User: The target is superoxide dismutase: MREIITLIEEKSSPQDIEIIPLNFEDKDVSPVLSKDTLNLHYGKLAHGYADRYNKGEGDKDFNYAGVFLHNLLFTQFREVRNTNKPNGPMLGFIKKHFGNYDNMKDKFEEEAMKLQGSNWIYLAHDGSIKTIKNHDVRNDILLLIDWWEHAWLLDYGSDKKKYLKEQWKIINWNVINTRWGKSL
The starting minibinder is: GLQEIIDKLKEVLEKLKAIHAEKMKIRKKLKEIARELREAENEMLAKVEELVEMISHSVGEVEELKIAVMHAIYELKKEKERLERETGGGPNN

Expert: All structures and binding changes discussed here come from computation, not measurement.

User: Evaluate the effect of the binder replacements E14I and Y74F on affinity.

Expert: Predicted affinity is essentially unchanged, so the starting design remains the reference, the best so far. Position 14 has no steady contact with either side chain. F74 still packs against the target's Y53 and Y64 but lacks the hydroxyl that hydrogen-bonds to D61, suggesting that this bond is dispensable.

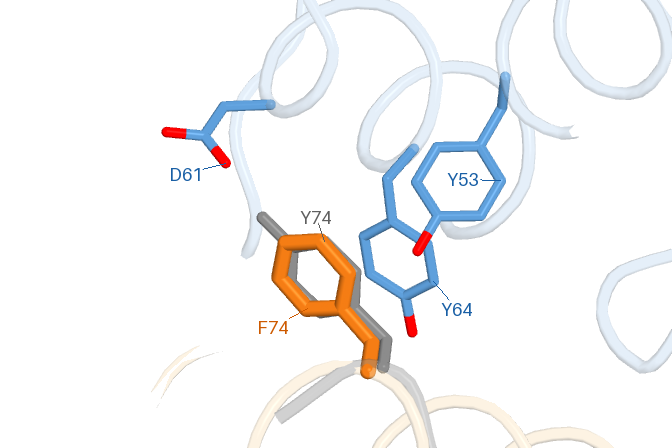
Y74F beside the target's Y53, D61 and Y64, with the old side chain gray, the new one orange and target residues blue. Dashes in these pictures mark polar contacts in a single prediction; the discussion ignores those that don't recur across predictions.

User: In which direction do H71G and Y74L shift affinity?

Expert: Downward; affinity likely drops. In the reference, H71 hydrogen-bonds to the target's Y64 and packs against Y64, F68 and V137, while Y74 lies against Y53 and Y64. The variant cannot be placed confidently. Removing both rings plausibly leaves this aromatic patch poorly covered.

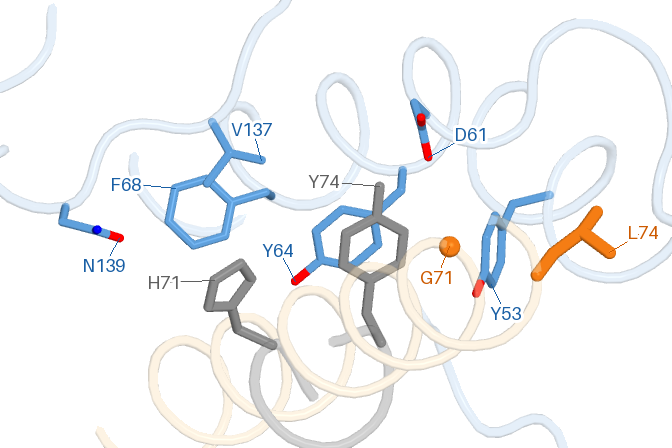
H71G and Y74L overlaid on the reference pose, near the target's Y53, Y64, F68 and V137.

User: Is the variant with H57K and I73M predicted to strengthen or weaken binding?

Expert: It is predicted to strengthen it, and becomes the reference. K57 packs against the target's N174 as histidine did, and position 73 trades a marginal touch on D16 for one on Q15. The binder's E53 gains a hydrogen bond to N174 and no longer sits near the like-charged E79. That may help, but neither replacement can be credited alone.

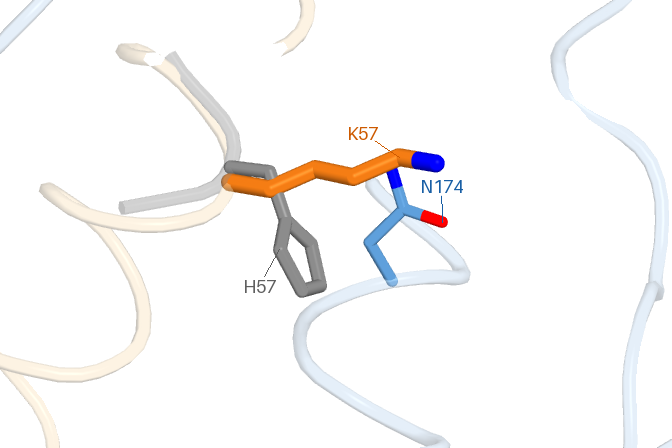
H57K beside the target's N174.

User: Would E53D and I67W help or hurt?

Expert: They are expected to hurt badly, and no reliable pose emerges. E53 forms salt bridges with the target's R78 and R81, which the shorter aspartate may struggle to reach. I67 nestles among the target's I20, F68, N71 and L72, where tryptophan is probably too bulky.

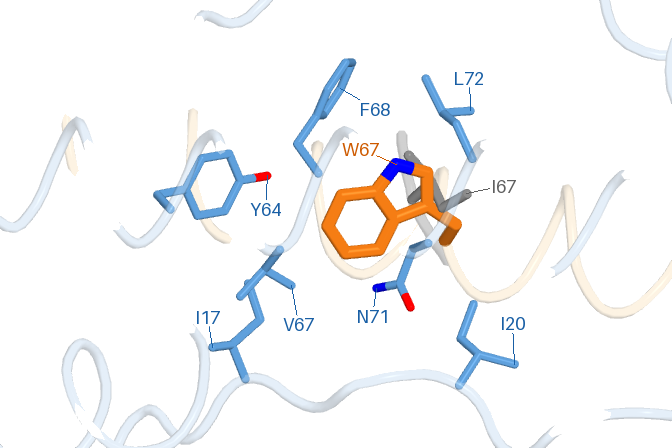
I67W among the target's I20, F68, N71 and L72.

User: Do E63I and M70I weaken binding?

Expert: Yes, according to the prediction. I63 still packs against the target's I20 and T75 but cannot make glutamate's hydrogen bond to N23. M70 spans the target's I17, E18 and I20, whereas the branched isoleucine reaches only I17. The binder's I67 also loses contact with F68, so the pair may loosen the surrounding fit.

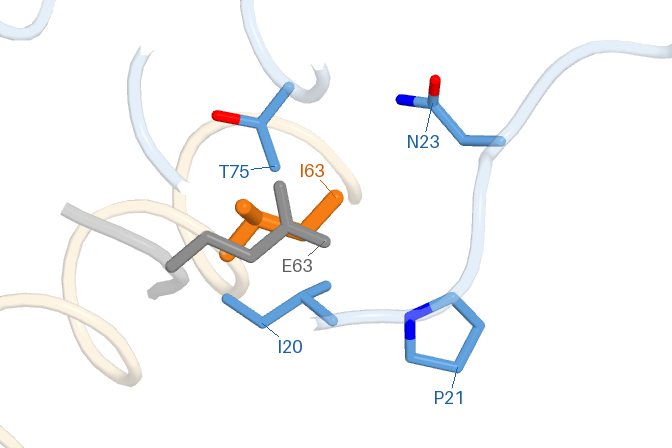
E63I near the target's I20, N23 and T75.

User: Comment on whether E53Y and E64D favour binding.

Expert: They strongly disfavour it in the model. Tyrosine at binder position 53 keeps a hydrogen bond to the target's N174 but forfeits the salt bridges to R78 and R81. D64 leaves the target's V175, T178 and R179, pairing with K182 instead. Losing the charge that matches the arginine pair is a plausible cause, though both replacements may contribute.

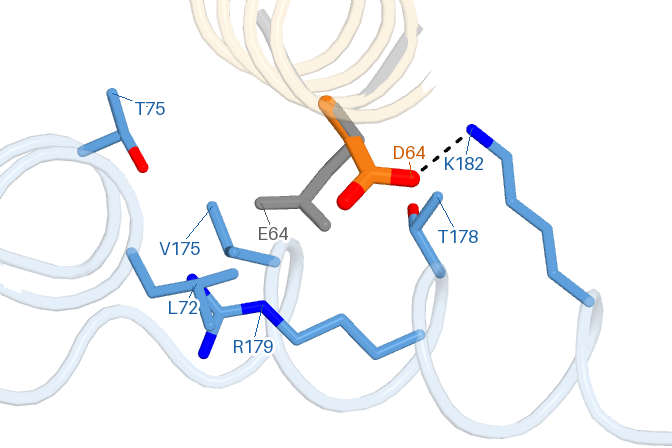
E64D near the target's V175, T178, R179 and K182.

User: What effect do I67R and H71M have on affinity?

Expert: Predicted affinity falls sharply, and the binder's placement becomes uncertain. Arginine would bring a charge into the largely nonpolar site that I67 fills, and methionine cannot reproduce H71's side-chain hydrogen bond to the target's Y64.

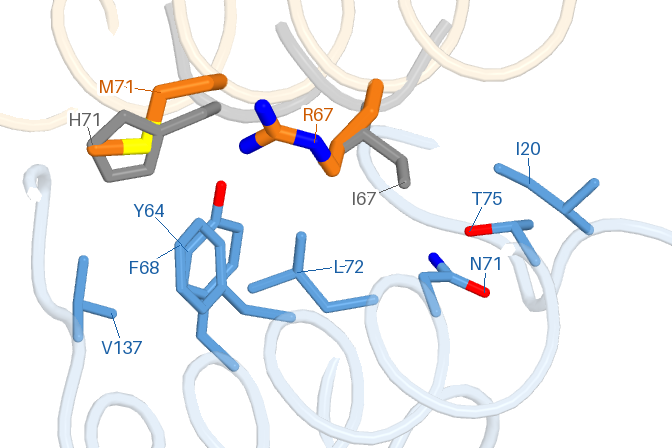
I67R and H71M near the target's I20, Y64, F68 and L72.

User: Which way does affinity move with E63Y and I67R?

Expert: It likely moves far downward. Y63 keeps its packing against the target's I20 and T75, exchanging the N23 hydrogen bond for one to the P21 backbone. R67 loses the target's I20 and F68 and approaches the positively charged R179. Lost packing and repulsion make arginine the likelier culprit.

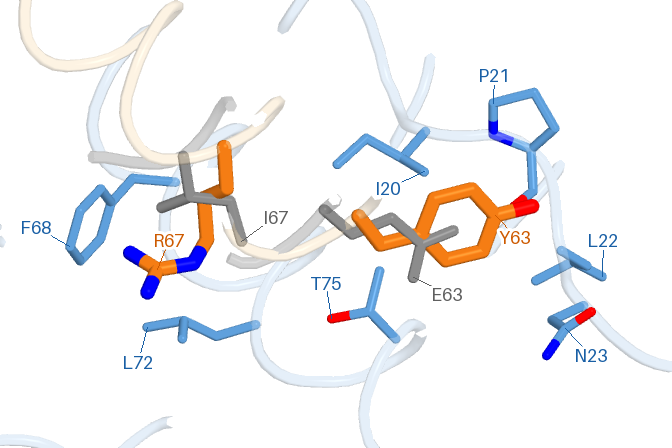
E63Y and I67R near the target's I20, P21, F68 and T75.

User: Are K77Y and E81D predicted to strengthen or weaken binding?

Expert: Neither; predicted binding stays about the same, and the reference stands. Position 77 only grazes the target's Y53, with tyrosine also brushing P14, and either acid at 81 scarcely reaches K60. Such peripheral contacts seem to count for little.

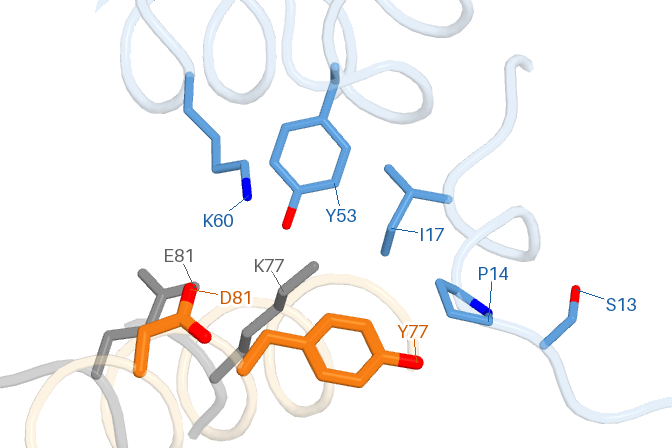
K77Y and E81D near the target's P14, Y53 and K60.

User: Would H20R and G89I help or hurt the interaction?

Expert: They are predicted to help, and both enter the reference. Neither position, 20 in the first helix or 89 in a loop, contacts the target steadily before or after. The binder's E49 gains a salt bridge to R81 and its V59 packs against N23, but the contacts do not show how the replacements bring this about.

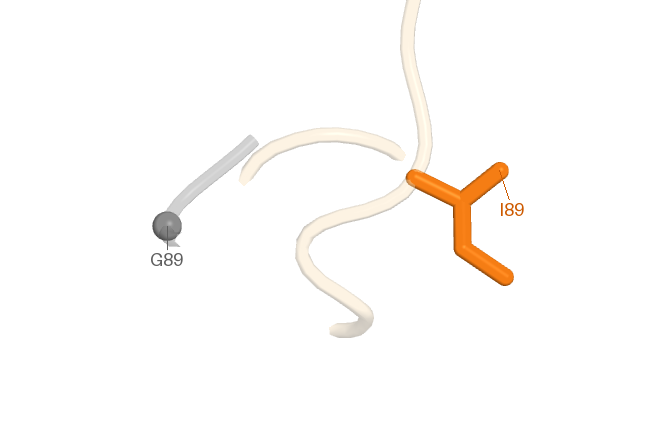
G89I, with the old binder overlaid on the new pose and no target residue close enough to draw.

User: Do M70N and M73T weaken binding?

Expert: No, modelled binding looks unaffected, and the reference is kept. N70 packs only against the target's I17 but adds a hydrogen bond to the E18 backbone, perhaps offsetting methionine's lost packing. Position 73 shifts from the target's D16 to I17. The binder's K66 loses its salt bridge to E18 at no evident cost.

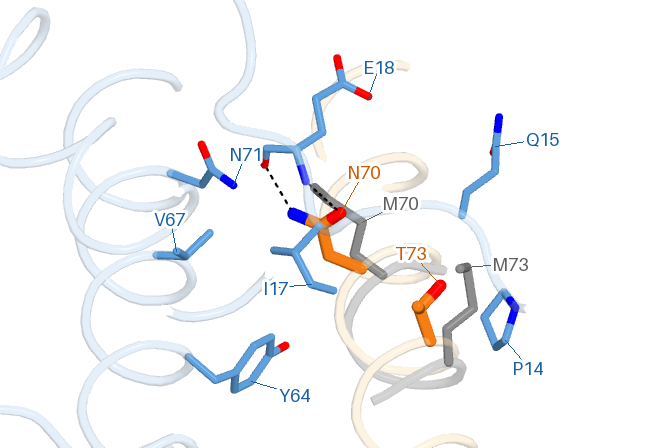
M70N and M73T near the target's I17 and E18.

User: Do A18K and E64Q favour or disfavour binding?

Expert: They do neither in the prediction, so neither is carried forward. Binder position 18 makes no lasting contact either way. Q64 still packs against the target's V175 and T178 and replaces the R179 salt bridge with hydrogen bonds to R179 and T75. A negative charge here appears optional.

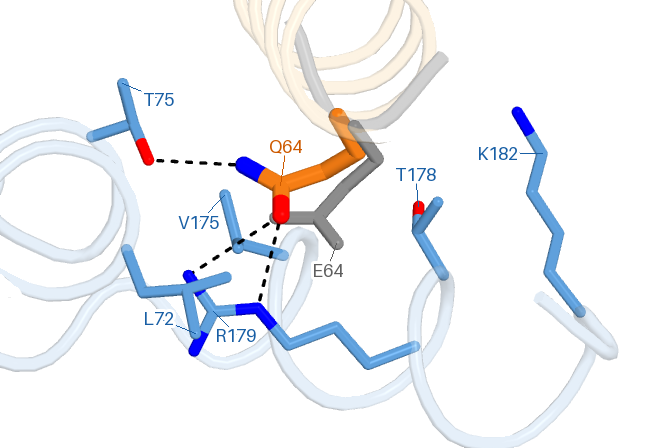
E64Q near the target's T75, V175, T178 and R179.

User: Evaluate the effect of I67Y and K77F.

Expert: Computed affinity decreases greatly. Y67 retains the target's L72 but loses I20, F68 and N71, while F77 picks up packing against S13 and P14. Since an aromatic residue at 77 was tolerated earlier, the likelier problem is a ring too large for isoleucine's site.

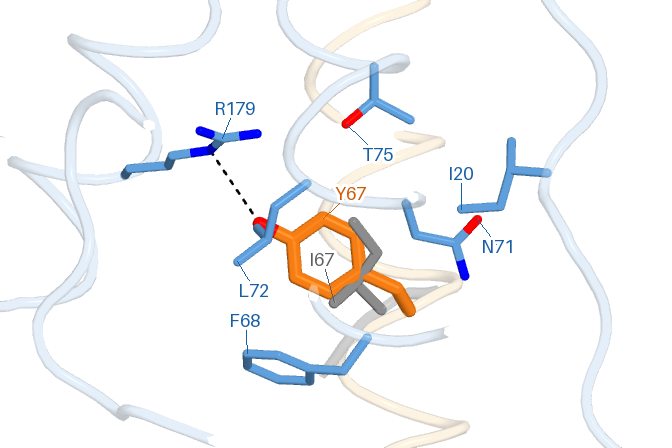
I67Y among the target's I20, F68, N71 and L72.

User: Predict the direction in which E53F and K57R shift affinity.

Expert: Downward; affinity likely drops. R57 packs against the target's N174 just as lysine does. F53 touches N174 too, but gives up the hydrogen bond to it and the salt bridges to R78 and R81. The binder's E49 also parts from R81. The loss probably reflects leaving these arginines without acidic partners.

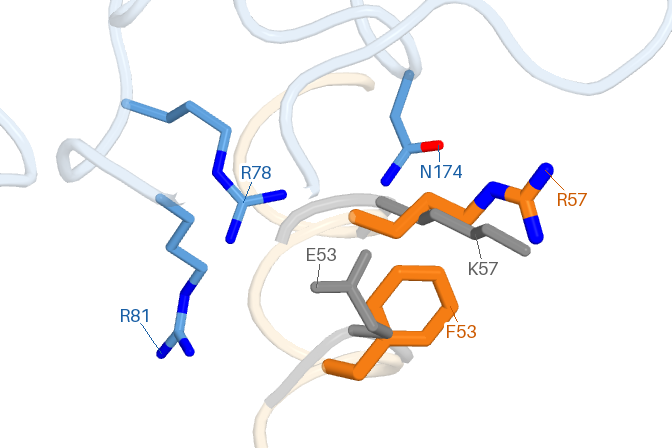
E53F and K57R near the target's R78, R81 and N174.

User: Is the variant with R27V and K66M predicted to bind more or less strongly?

Expert: Much more strongly, by prediction, and it becomes the reference. Position 27 has no steady contact before or after. M66 drops lysine's contacts with the target's E18 but stays against I20, a good match for a nonpolar side chain. On the first helix, the binder's K10 now pairs with D16 and K17 meets E18, although E14 also nears that like charge. A resettled helix may contribute, but the two replacements' shares cannot be separated.

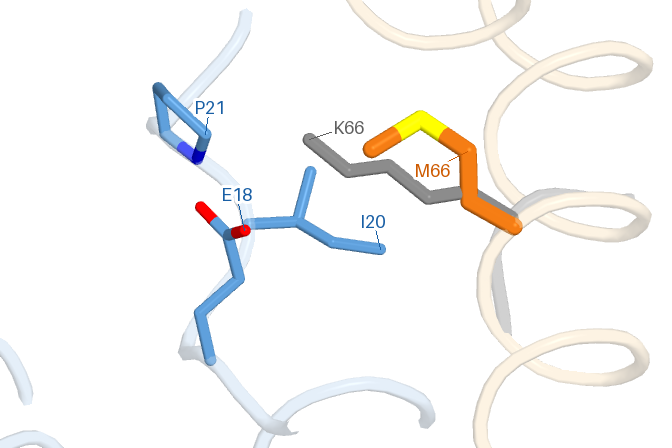
K66M near the target's E18, I20 and P21.

User: Would K17Q and E64A help or hurt?

Expert: Neither, really; predicted binding holds and the reference stays. Q17 turns a salt bridge with the target's E18 into a hydrogen bond. A64 loses the target's V175 and R179 and only brushes T178, so glutamate's contacts here seem to add little.

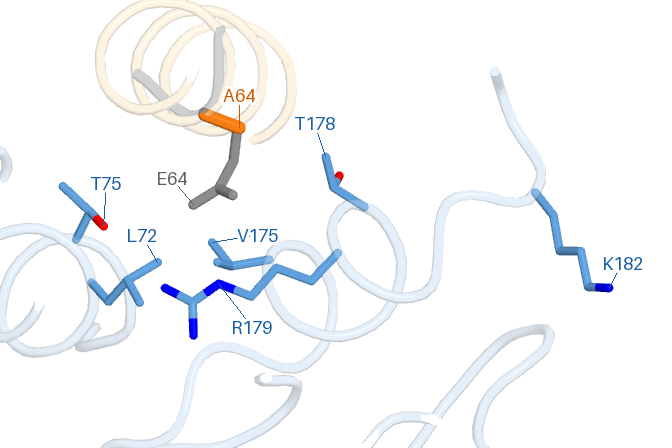
E64A near the target's V175, T178 and R179.

User: Do E53R and E63P weaken binding?

Expert: Yes, the predicted weakening is large. R53 puts a positive charge where glutamate paired with the target's R78 and R81, and holds no steady contact. P63 keeps the target's T75 but loses I20 and N23, and proline may distort the second helix. The binder's R20, which by now rests against the target's I20 to L22, loses that hold as well.

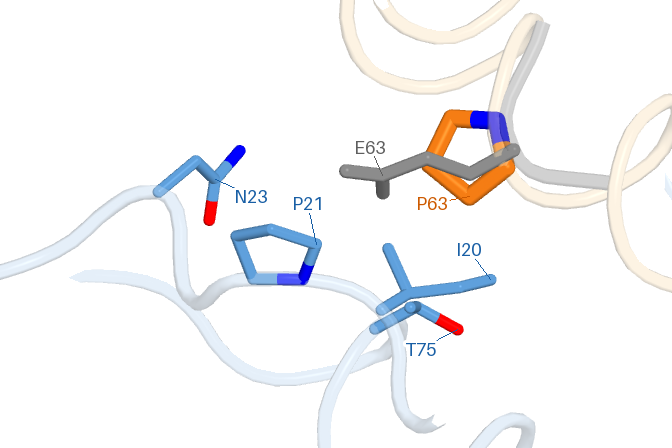
E63P near the target's I20, N23 and T75.

User: Comment on whether Y74W and K78H favour binding.

Expert: They are predicted to disfavour it heavily. W74 still packs against the target's Y53 and Y64, adds V137 and loses the D61 hydrogen bond, while position 78 hardly reaches D61 either way. Phenylalanine lacked that bond without penalty, so the contacts explain little; the larger ring may fit poorly.

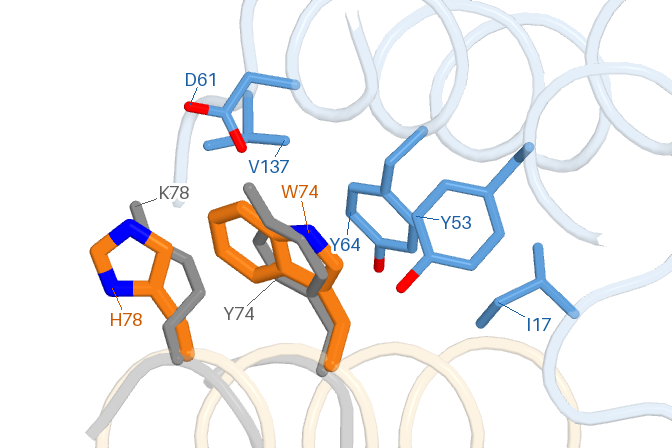
Y74W and K78H near the target's Y53, D61, Y64 and V137.

User: Which design is best overall, and what does this target want?

Expert: The best carries H20R, R27V, H57K, K66M, I73M and G89I, and is predicted to bind far better than the start: GLQEIIDKLKEVLEKLKAIRAEKMKIVKKLKEIARELREAENEMLAKVEELVEMISKSVGEVEELMIAVMHAMYELKKEKERLERETGIGPNN

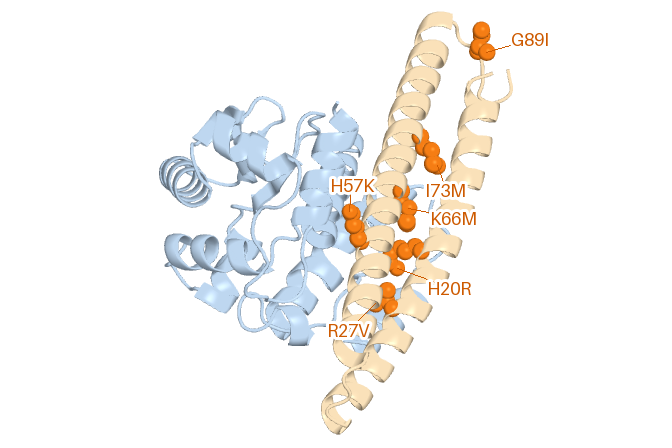
The final complex, with the target pale blue, the binder pale orange and side chains that differ from the start as orange spheres.

The predictions favour an interface carried by the binder's second helix, though every replacement came paired, so individual roles are inferred. They favour isoleucine at 67 against the target's I20, F68 and L72, and glutamate at 53 facing R78 and R81. They also favour keeping E63 by the target's N23, H71 by its Y64, and tyrosine or phenylalanine at 74. Methionine at 66 suits the target's I20, while position 64 tolerates glutamine or alanine and position 70 asparagine.

The predictions argue against large rings or arginine at 67, losing glutamate at 53, proline at 63, tryptophan at 74, and removing the rings at 71 and 74 together.